Designing a Nanobody Against a Staphylococcal LysR-Family Regulator

The target is a LysR-family transcriptional regulator from Staphylococcus, a helix-turn-helix protein; the sequence shown may be only one domain of it. Regulators of this family bind DNA through their helix-turn-helix domain.

Target sequence: MKIIQLEYFLAIVKYNSFTKAAQFLHISQPSLTATIKKMEADLGYDLFTRSTKDIKITEKGIQFYRYASELVSTISIHDGKNV

The binder is a nanobody of 126 residues, numbered here simply from one end of the chain to the other, not by an antibody scheme.

Starting binder: QVQLQESGGGLVAAGGSLRLSCAASGNNVRGYDFGWYRQAPGKERELVASIDILGLTDYADSVKGRFTISRDNAKNTVYLAMASLKPEDTAVYYCAARDILPFLRRGPRSGGPAYWGQGTQVTVSS

Co-folded model of the target and the binder:
Amino acid sequence: MKIIQLEYFLAIVKYNSFTKAAQFLHISQPSLTATIKKMEADLGYDLFTRSTKDIKITEKGIQFYRYASELVSTISIHDGKNV
Amino acid sequence: QVQLQESGGGLVAAGGSLRLSCAASGNNVRGYDFGWYRQAPGKERELVASIDILGLTDYADSVKGRFTISRDNAKNTVYLAMASLKPEDTAVYYCAARDILPFLRRGPRSGGPAYWGQGTQVTVSS
């Protein structure tokens, strides 16, 4: 699990859109999608459903979000304390 | 950036109820985690309740079962329903917001600032 994969995942959650997240991240949507697909393959479960109309976070995705949020908060606290 | 304004504070008898509101404005308000904090005179500010972007909540032990945090993304408003109030709940209550993307360093600092309202006083009389 790379830090960049966590950042990409959290951007999709924040914007509720692969397109808007890719725009924010300054990457192409196909690149963002490929990164998430590799992350899901490595995890062994889907983080988002893939309907053409509705992209939704899965139940496993919600559990992963809790993990990602806690990890990110821990890193941010250490960075803030070091400044 | 996000601006926050609390309302709904006041004087209430012990055992009573109040509902605080936090009106949020700015870009992409739904993309923030929110928390209610409180500060009693002479004490440090403490987290009371939090709600994340997915609606998952957490509470301080001292308020579990009595307080309920919620958010309405259509109205950009976060609520704190307080029941069974005790004199020790007396404090200034602050709404706070935090971006969930502290790692995105394409611009400046990864940790992003927390945003705070001005606070609303809650006073619980015995």

The site lies on the target's helices. It mixes oily side chains (L10, A11, V13, F24, L25, I62, V72) with two tyrosines (Y15, Y65), the positive K14 and R66, and the negative E7. The starting binder meets it with all three of its loops. In CDR1, N28 and R30 reach Y15 and K14. In CDR2, D52, I53, L54 and L56 lie over V13, K14, I62, Y65 and R66. In CDR3, D99 forms a salt bridge with K14, while I100 to L104 cover the oily patch around L10, F24 and V72.

Structures and outcomes alike are computed: each complex is modelled, then judged at its interface, and nothing here has been measured. Each variant is compared with the running best, which changes only when a variant is predicted to do better.

1. Two substitutions come together: L56V in CDR2 and L104Y in CDR3. In the starting binder, L56 rests on the target's R66, and L104 sits against E7, F24 and L25. Explain what L56V and L104Y do to the binding of the binder. They are predicted to leave it about unchanged, so the running best stays. Y104 keeps all three of its neighbours and adds a hydrogen bond to the backbone of F24, while the shorter V56 only grazes I62 and R66. A gain at one position may offset a loss at the other, though the pair can't be separated.

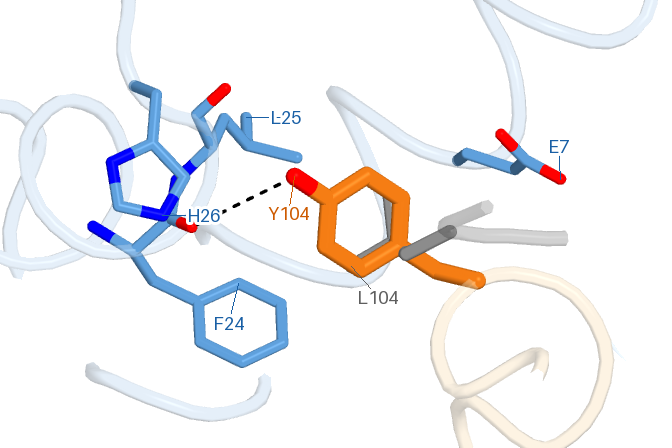
The L104Y substitution, with the old side chain in gray, the new one in orange and the target's E7, F24, L25 and H26 in blue. Only one of the repeated predictions is pictured each time, with dashes for its possible hydrogen bonds; the text follows the consensus of the predictions, so the two can differ.

2. G31 in CDR1 has no side chain to speak of and only brushes the target's K14. The substitution is G31F, which puts a large aromatic ring there. What is G31F likely to do to binding? Likely diminish it, and by a large margin in the prediction; the running best is kept. The model no longer places the binder with confidence, so there are no new contacts to read. The ring's bulk may not fit this starting arrangement, but that is only an inference.

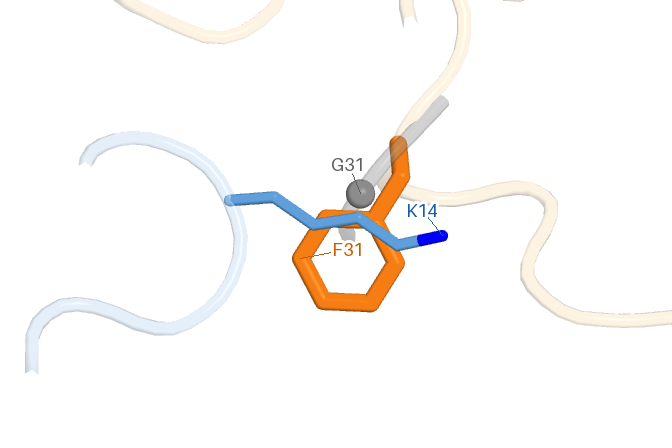
The G31F substitution beside the target's K14.

3. F103 in CDR3 lies against the target's E7 and V72. The substitution F103L trades its aromatic ring for a smaller, still oily side chain. Is F103L deleterious to binding of the target? No, it is predicted to be neutral, and the running best stands. L103 keeps E7 and V72 and also reaches I3, I75 and S76, while L54 picks up I57. These extra contacts bring no predicted gain, and the contacts don't explain why.

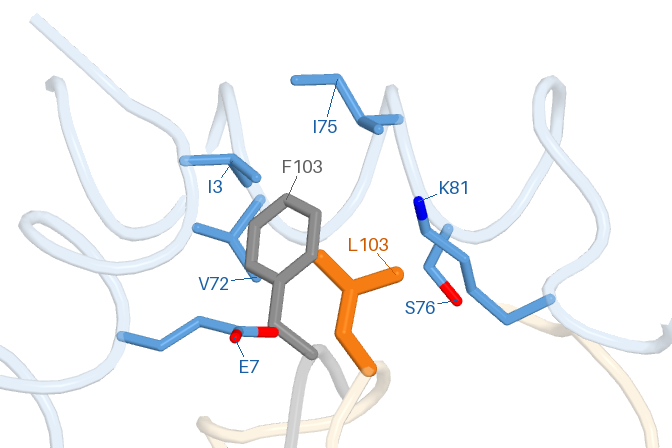
The F103L substitution with the target's I3, E7, V72, I75, S76 and K81.

4. This variant pairs D52V in CDR2 with L104R in CDR3. D52 sits against the target's Y65; L104 touches E7, F24 and L25. Could D52V and L104R give the binder a tighter hold on the target? No, the predicted hold stays similar, and the running best is unchanged. V52 still rests on Y65, while R104 keeps only F24. The contact at Y65 evidently doesn't need the negative charge of D52, which may be why its loss costs little here.

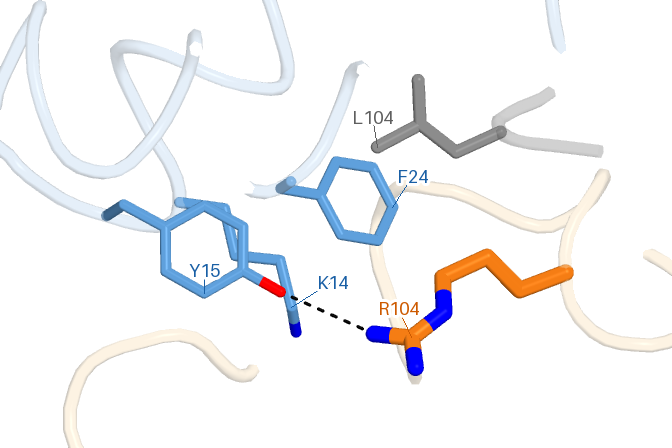
The L104R substitution, with the old binder laid onto the new pose, near the target's K14, Y15 and F24.

5. Here G31R in CDR1 comes with L54M in CDR2. G31 barely meets the target's K14, and L54 nestles among V13, I62 and Y65. Do G31R and L54M make this binder a weaker binder of the target? Yes, much weaker by prediction, so the running best remains. The model finds no placement it trusts, which leaves no contacts to compare. Arginine would bring a positive charge close to the positive K14, a plausible source of trouble, but L54M changes too and the blame can't be assigned.

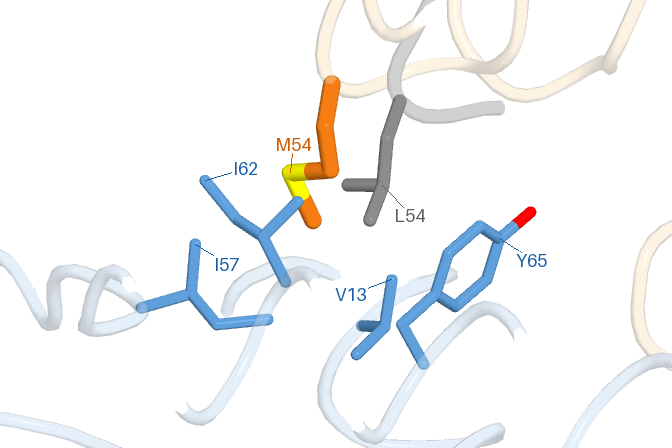
The L54M substitution with the target's V13, I57, I62 and Y65.

6. R30L in CDR1 is joined by R105Y in CDR3. The side chain of R30 hydrogen-bonds to the backbone of the target's K14; R105 has no lasting contact with the target. Pick the right word for the R30L and R105Y variant's binding: stronger or weaker? Weaker, the prediction says, and the running best is retained. Again the modelled placement is too uncertain to read. Leucine can't make the hydrogen bond that R30 made, which may contribute, but the two changes are not told apart.

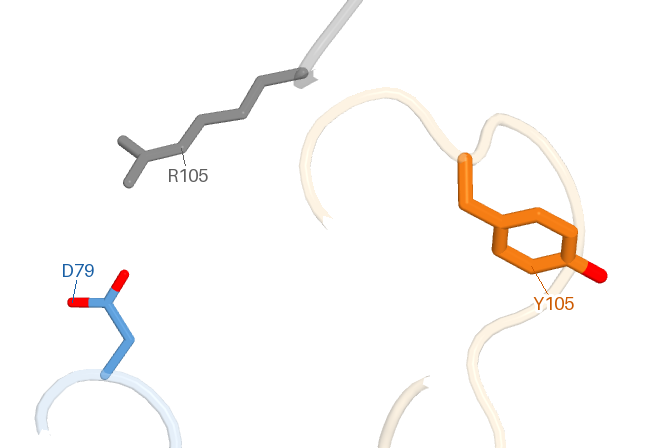
The R105Y substitution, with the variant laid onto the earlier design's pose, near the target's D79.

7. The pair is now I53T in CDR2 and I100F in CDR3. I53 lies on the target's V13, K14 and Y65, and I100 lies on K14. Explain what I53T and I100F do to the binding of the binder. Together they are expected to impair it, and the running best holds. No trustworthy placement emerges, so the new contacts are unknown. Threonine is more polar than isoleucine and may suit the oily V13 and Y65 less well, though I100F could equally be responsible.

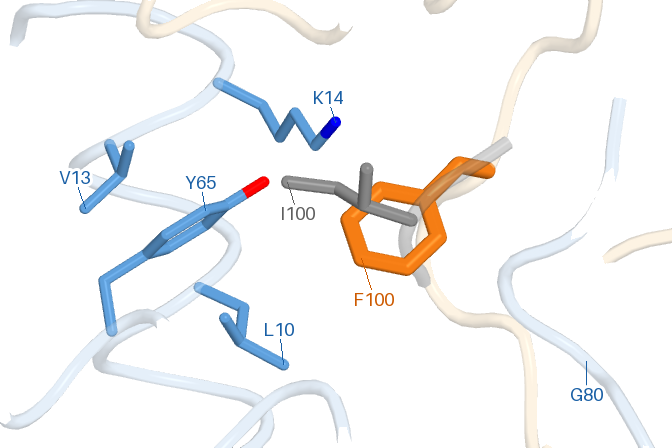
The I100F substitution with the target's L10, V13, K14, Y65 and G80.

8. D52 in CDR2, resting on the target's Y65, is cut back to a bare glycine by D52G. What is D52G likely to do to binding? Likely nothing: the predicted binding is about the same, and the running best stays put. G52 hardly meets Y65, and L104 loses its contact with F24. As with valine at this position, the predicted cost is small, which suggests that this side chain contributes little.

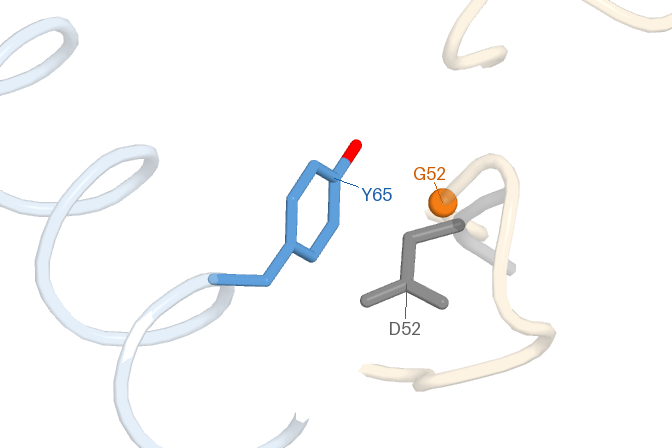
The D52G substitution beside the target's Y65.

9. P102 in CDR3 sits against the target's V72. The substitution P102A replaces the rigid proline with a small alanine. Is P102A deleterious to binding of the target? No; it is predicted to be advantageous, and this variant becomes the running best. A102 itself has no steady contact. Instead the whole pose shifts: D99 now lies along K14, I100 moves from K14 to S69, and L101 gains E7, while L104 gives up F24. Alanine restricts the chain less than proline, which may let the loop settle differently.

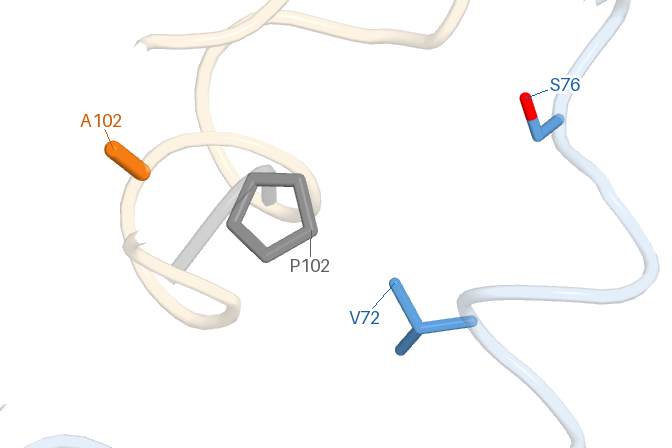
The P102A substitution near the target's V72 and S76.

10. G111 lies late in CDR3 and has no steady contact with the target. G111K gives it a long, positively charged side chain. Could G111K give the binder a tighter hold on the target? No, the modelled hold stays similar, and the running best carries on. K111 only skims D79 and K81. One is negative and the other positive, so any attraction and repulsion may roughly cancel.

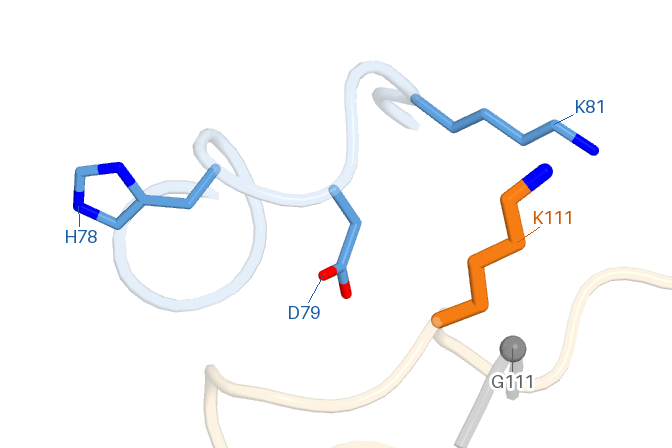
The G111K substitution with the target's H78, D79 and K81.

11. F103L returns, this time on the binder that carries A102. In this pose F103 touches the target's V72 and S76. Does F103L make this binder a weaker binder of the target? No, a far stronger one by prediction, and it becomes the running best. L103 keeps V72, and its neighbour L104 gains L10. The smaller side chain may leave more room for L104. The same substitution was neutral in the starting binder, so its value seems to depend on the pose around it.

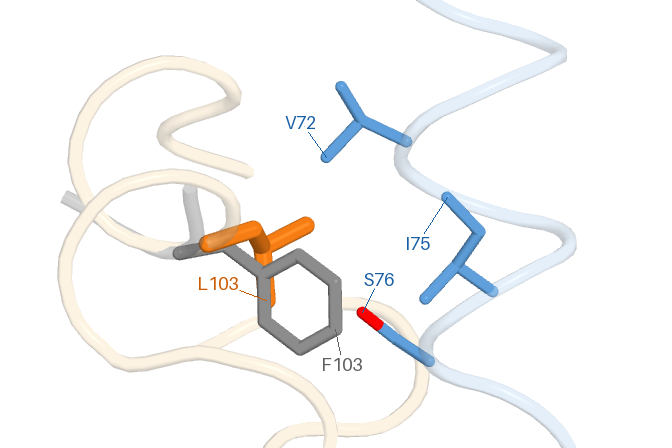
The F103L substitution in the shifted pose, with the target's V72, I75 and S76.

12. G31F also returns, now accompanied by A114L in CDR3. G31 still only brushes the target's K14, and A114 just grazes N82. Pick the right word for the G31F and A114L variant's binding: stronger or weaker? Stronger, according to the prediction, and both substitutions are carried forward. F31 now lies over K14 and Y15, while L114 has no steady contact. Elsewhere, D33 and I53 reach Y65, and R98 hydrogen-bonds to S69. An aromatic ring suits a neighbour like Y15, but the credit can't be divided between the two changes.

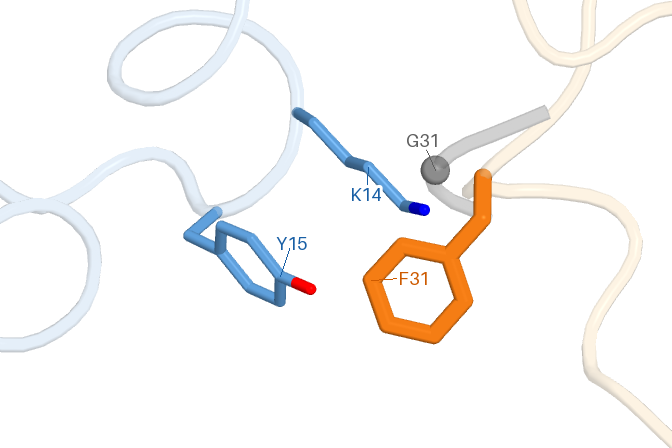
The G31F substitution with the target's K14 and Y15.

13. Two CDR3 substitutions follow, I100L and P108Y. I100 now touches the target's L10, S69 and V72, and P108 lies against S76, D79 and G80. Explain what I100L and P108Y do to the binding of the binder. They are predicted to enhance it, and the pair joins the running best. L100 keeps its contacts and adds Y65. Y108 holds S76 and exchanges D79 and G80 for K81 and V83, where L114 now arrives too. More oily contact is a likely reason, with the shares of the two changes unknown.

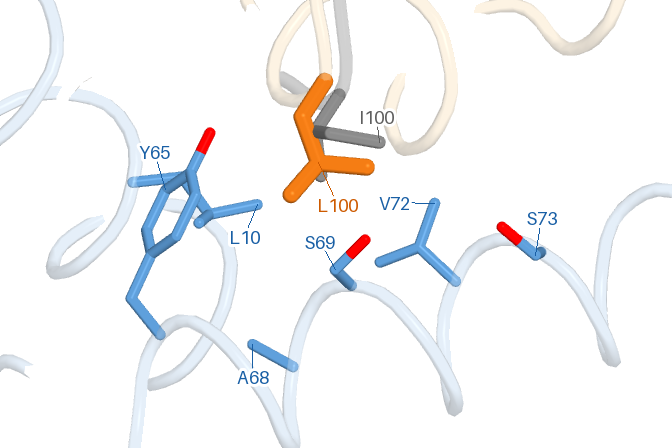
The I100L substitution with the target's L10, Y65, A68, S69, V72 and S73.

14. L101V and L103V shorten two CDR3 leucines at once. L101 fills a pocket lined by the target's E7, L10, A11, K14 and F24, and L103 touches V72 and S76. What are L101V and L103V likely to do to binding? Likely diminish it, so the running best is kept. V101 loses E7 and V103 loses S76. L104 trades L10 for I3, I53 lets go of Y65, and Y108 lets go of V83. Valine is oily but shorter than leucine, which probably leaves the surface less well covered.

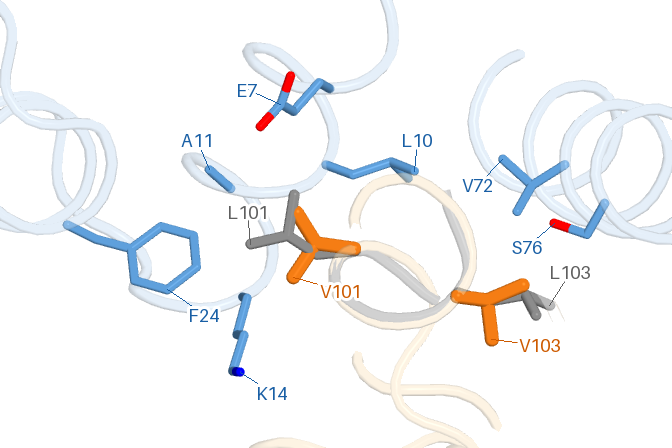
The L101V and L103V substitutions with the target's E7, L10, A11, K14, F24, V72 and S76.

15. F31 in CDR1 lies on the target's K14 and Y15. F31I swaps its ring for a branched, oily side chain. Is F31I deleterious to binding of the target? No, it is predicted to be neutral, and the running best keeps F31. I31 still covers K14 but gives up Y15. Oily bulk over K14 may be enough here, with or without an aromatic ring.

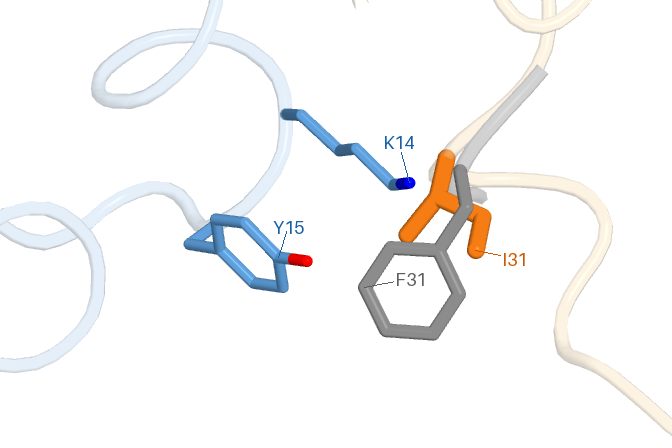
The F31I substitution with the target's K14 and Y15.

16. R98E and L114Y, both in CDR3, come as a pair. R98 hydrogen-bonds to the target's S69 and S73; L114 rests on V83. Could R98E and L114Y give the binder a tighter hold on the target? No, a looser one is expected, and the running best stays. E98 makes only fleeting contact with S73 and K81. Y114 moves onto K81, and Y108 loses V83. The shorter, oppositely charged E98 appears to be a poor replacement for R98, but L114Y may share the cost.

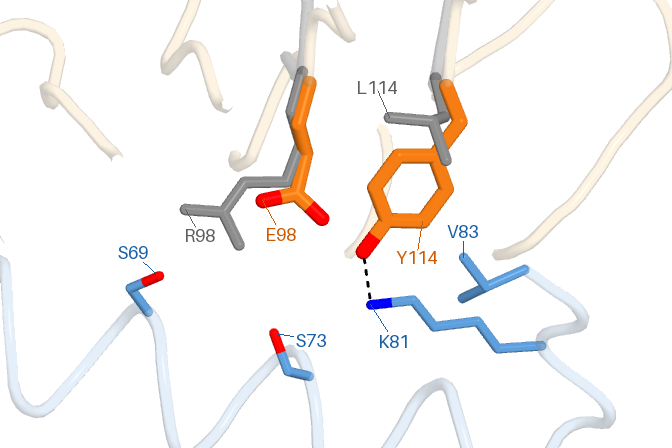
The R98E and L114Y substitutions with the target's S69, S73, K81 and V83.

17. L103 in CDR3, against the target's V72 and S76, is replaced through L103Y by a larger side chain with a polar end. Does L103Y make this binder a weaker binder of the target? Yes, weaker by prediction, and the running best retains L103. Y103 holds V72 but not S76. L104 gains I3, while Y108 loses both S76 and V83. Tyrosine's size may push the neighbouring contacts out of place.

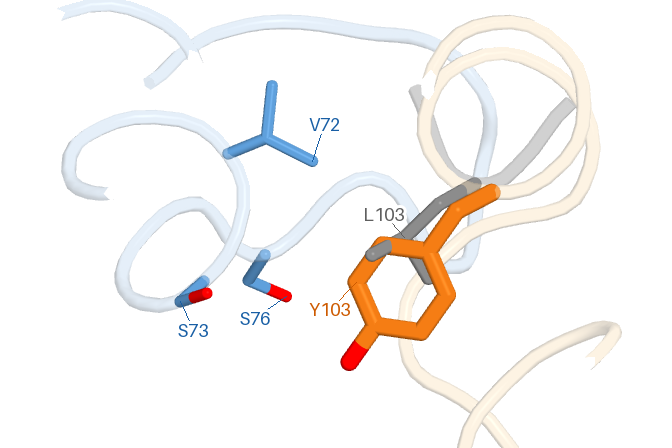
The L103Y substitution with the target's V72, S73 and S76.

18. D33 in CDR1 hydrogen-bonds to the target's Y65 and lies against it. D33R reverses its charge and lengthens the side chain. Pick the right word for the D33R variant's binding: stronger or weaker? Weaker, and by a wide margin in the prediction, so the running best is unchanged. R33 leaves Y65 and only skims S69 and S73. I53 also loses Y65, and L54 loses I57 and I62. The larger, positive arginine seems unable to stand in for D33, and the CDR2 contacts beside it suffer as well.

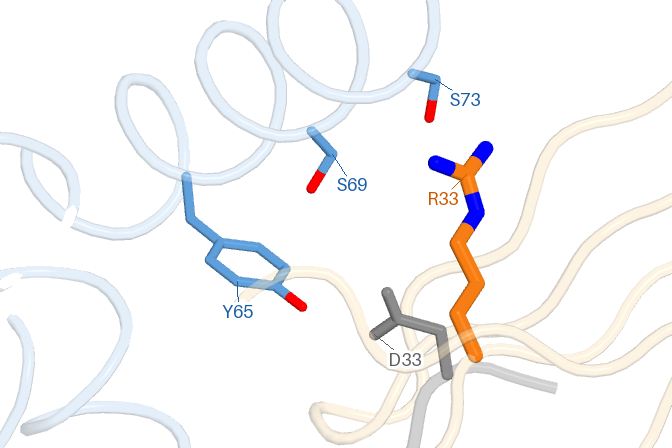
The D33R substitution with the target's Y65, S69 and S73.

The overall best is therefore the binder reached with I100L and P108Y. It differs from the start by G31F, I100L, P102A, F103L, P108Y and A114L, and it is predicted to bind far better than the starting design, with a confidently modelled interface.

Final binder: QVQLQESGGGLVAAGGSLRLSCAASGNNVRFYDFGWYRQAPGKERELVASIDILGLTDYADSVKGRFTISRDNAKNTVYLAMASLKPEDTAVYYCAARDLLALLRRGYRSGGPLYWGQGTQVTVSS

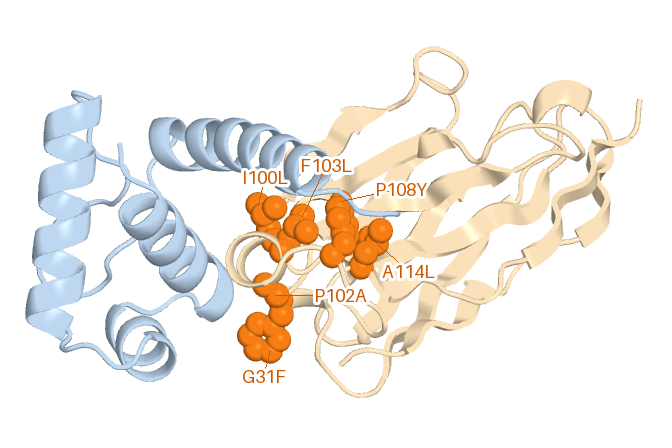
The whole final complex, with the target in pale blue, the binder in pale orange and the side chains that differ from the start as orange spheres.

What does this target want from a binder? The predictions favor an oily CDR3 centred on leucines. L100, L101, L103 and L104 cover the target's L10, A11, F24 and V72. Position 103 is the clearest case: leucine beats phenylalanine once the pose has shifted, and tyrosine does worse. Valine there also did worse, though only alongside L101V. Position 104 looked more forgiving in the starting pose, where tyrosine and arginine, each paired with another change, made little difference.

Around that core, the predictions favor keeping D33 on Y65 and avoiding arginine there. They also favor R98 near S69 and S73 over glutamate, with the caution that L114Y was changed at the same time. In CDR2, I53 and L54 supply oily contact with V13 and Y65, and the variants that replaced them did worse, though always with a second change. D52 tolerates replacement. At position 31, an oily side chain over K14 works in the later pose, yet phenylalanine there was damaging at the start.

Charge pairs complete the final interface: D99 with K14, D58 with R66, and R105 with E7. D99 and D58 were never varied, so their worth is inferred from contacts alone. The broadest lesson is that context matters: F103L and G31F each fared differently once the surrounding pose had changed, so a substitution that fails in one binder may merit another look in a later one.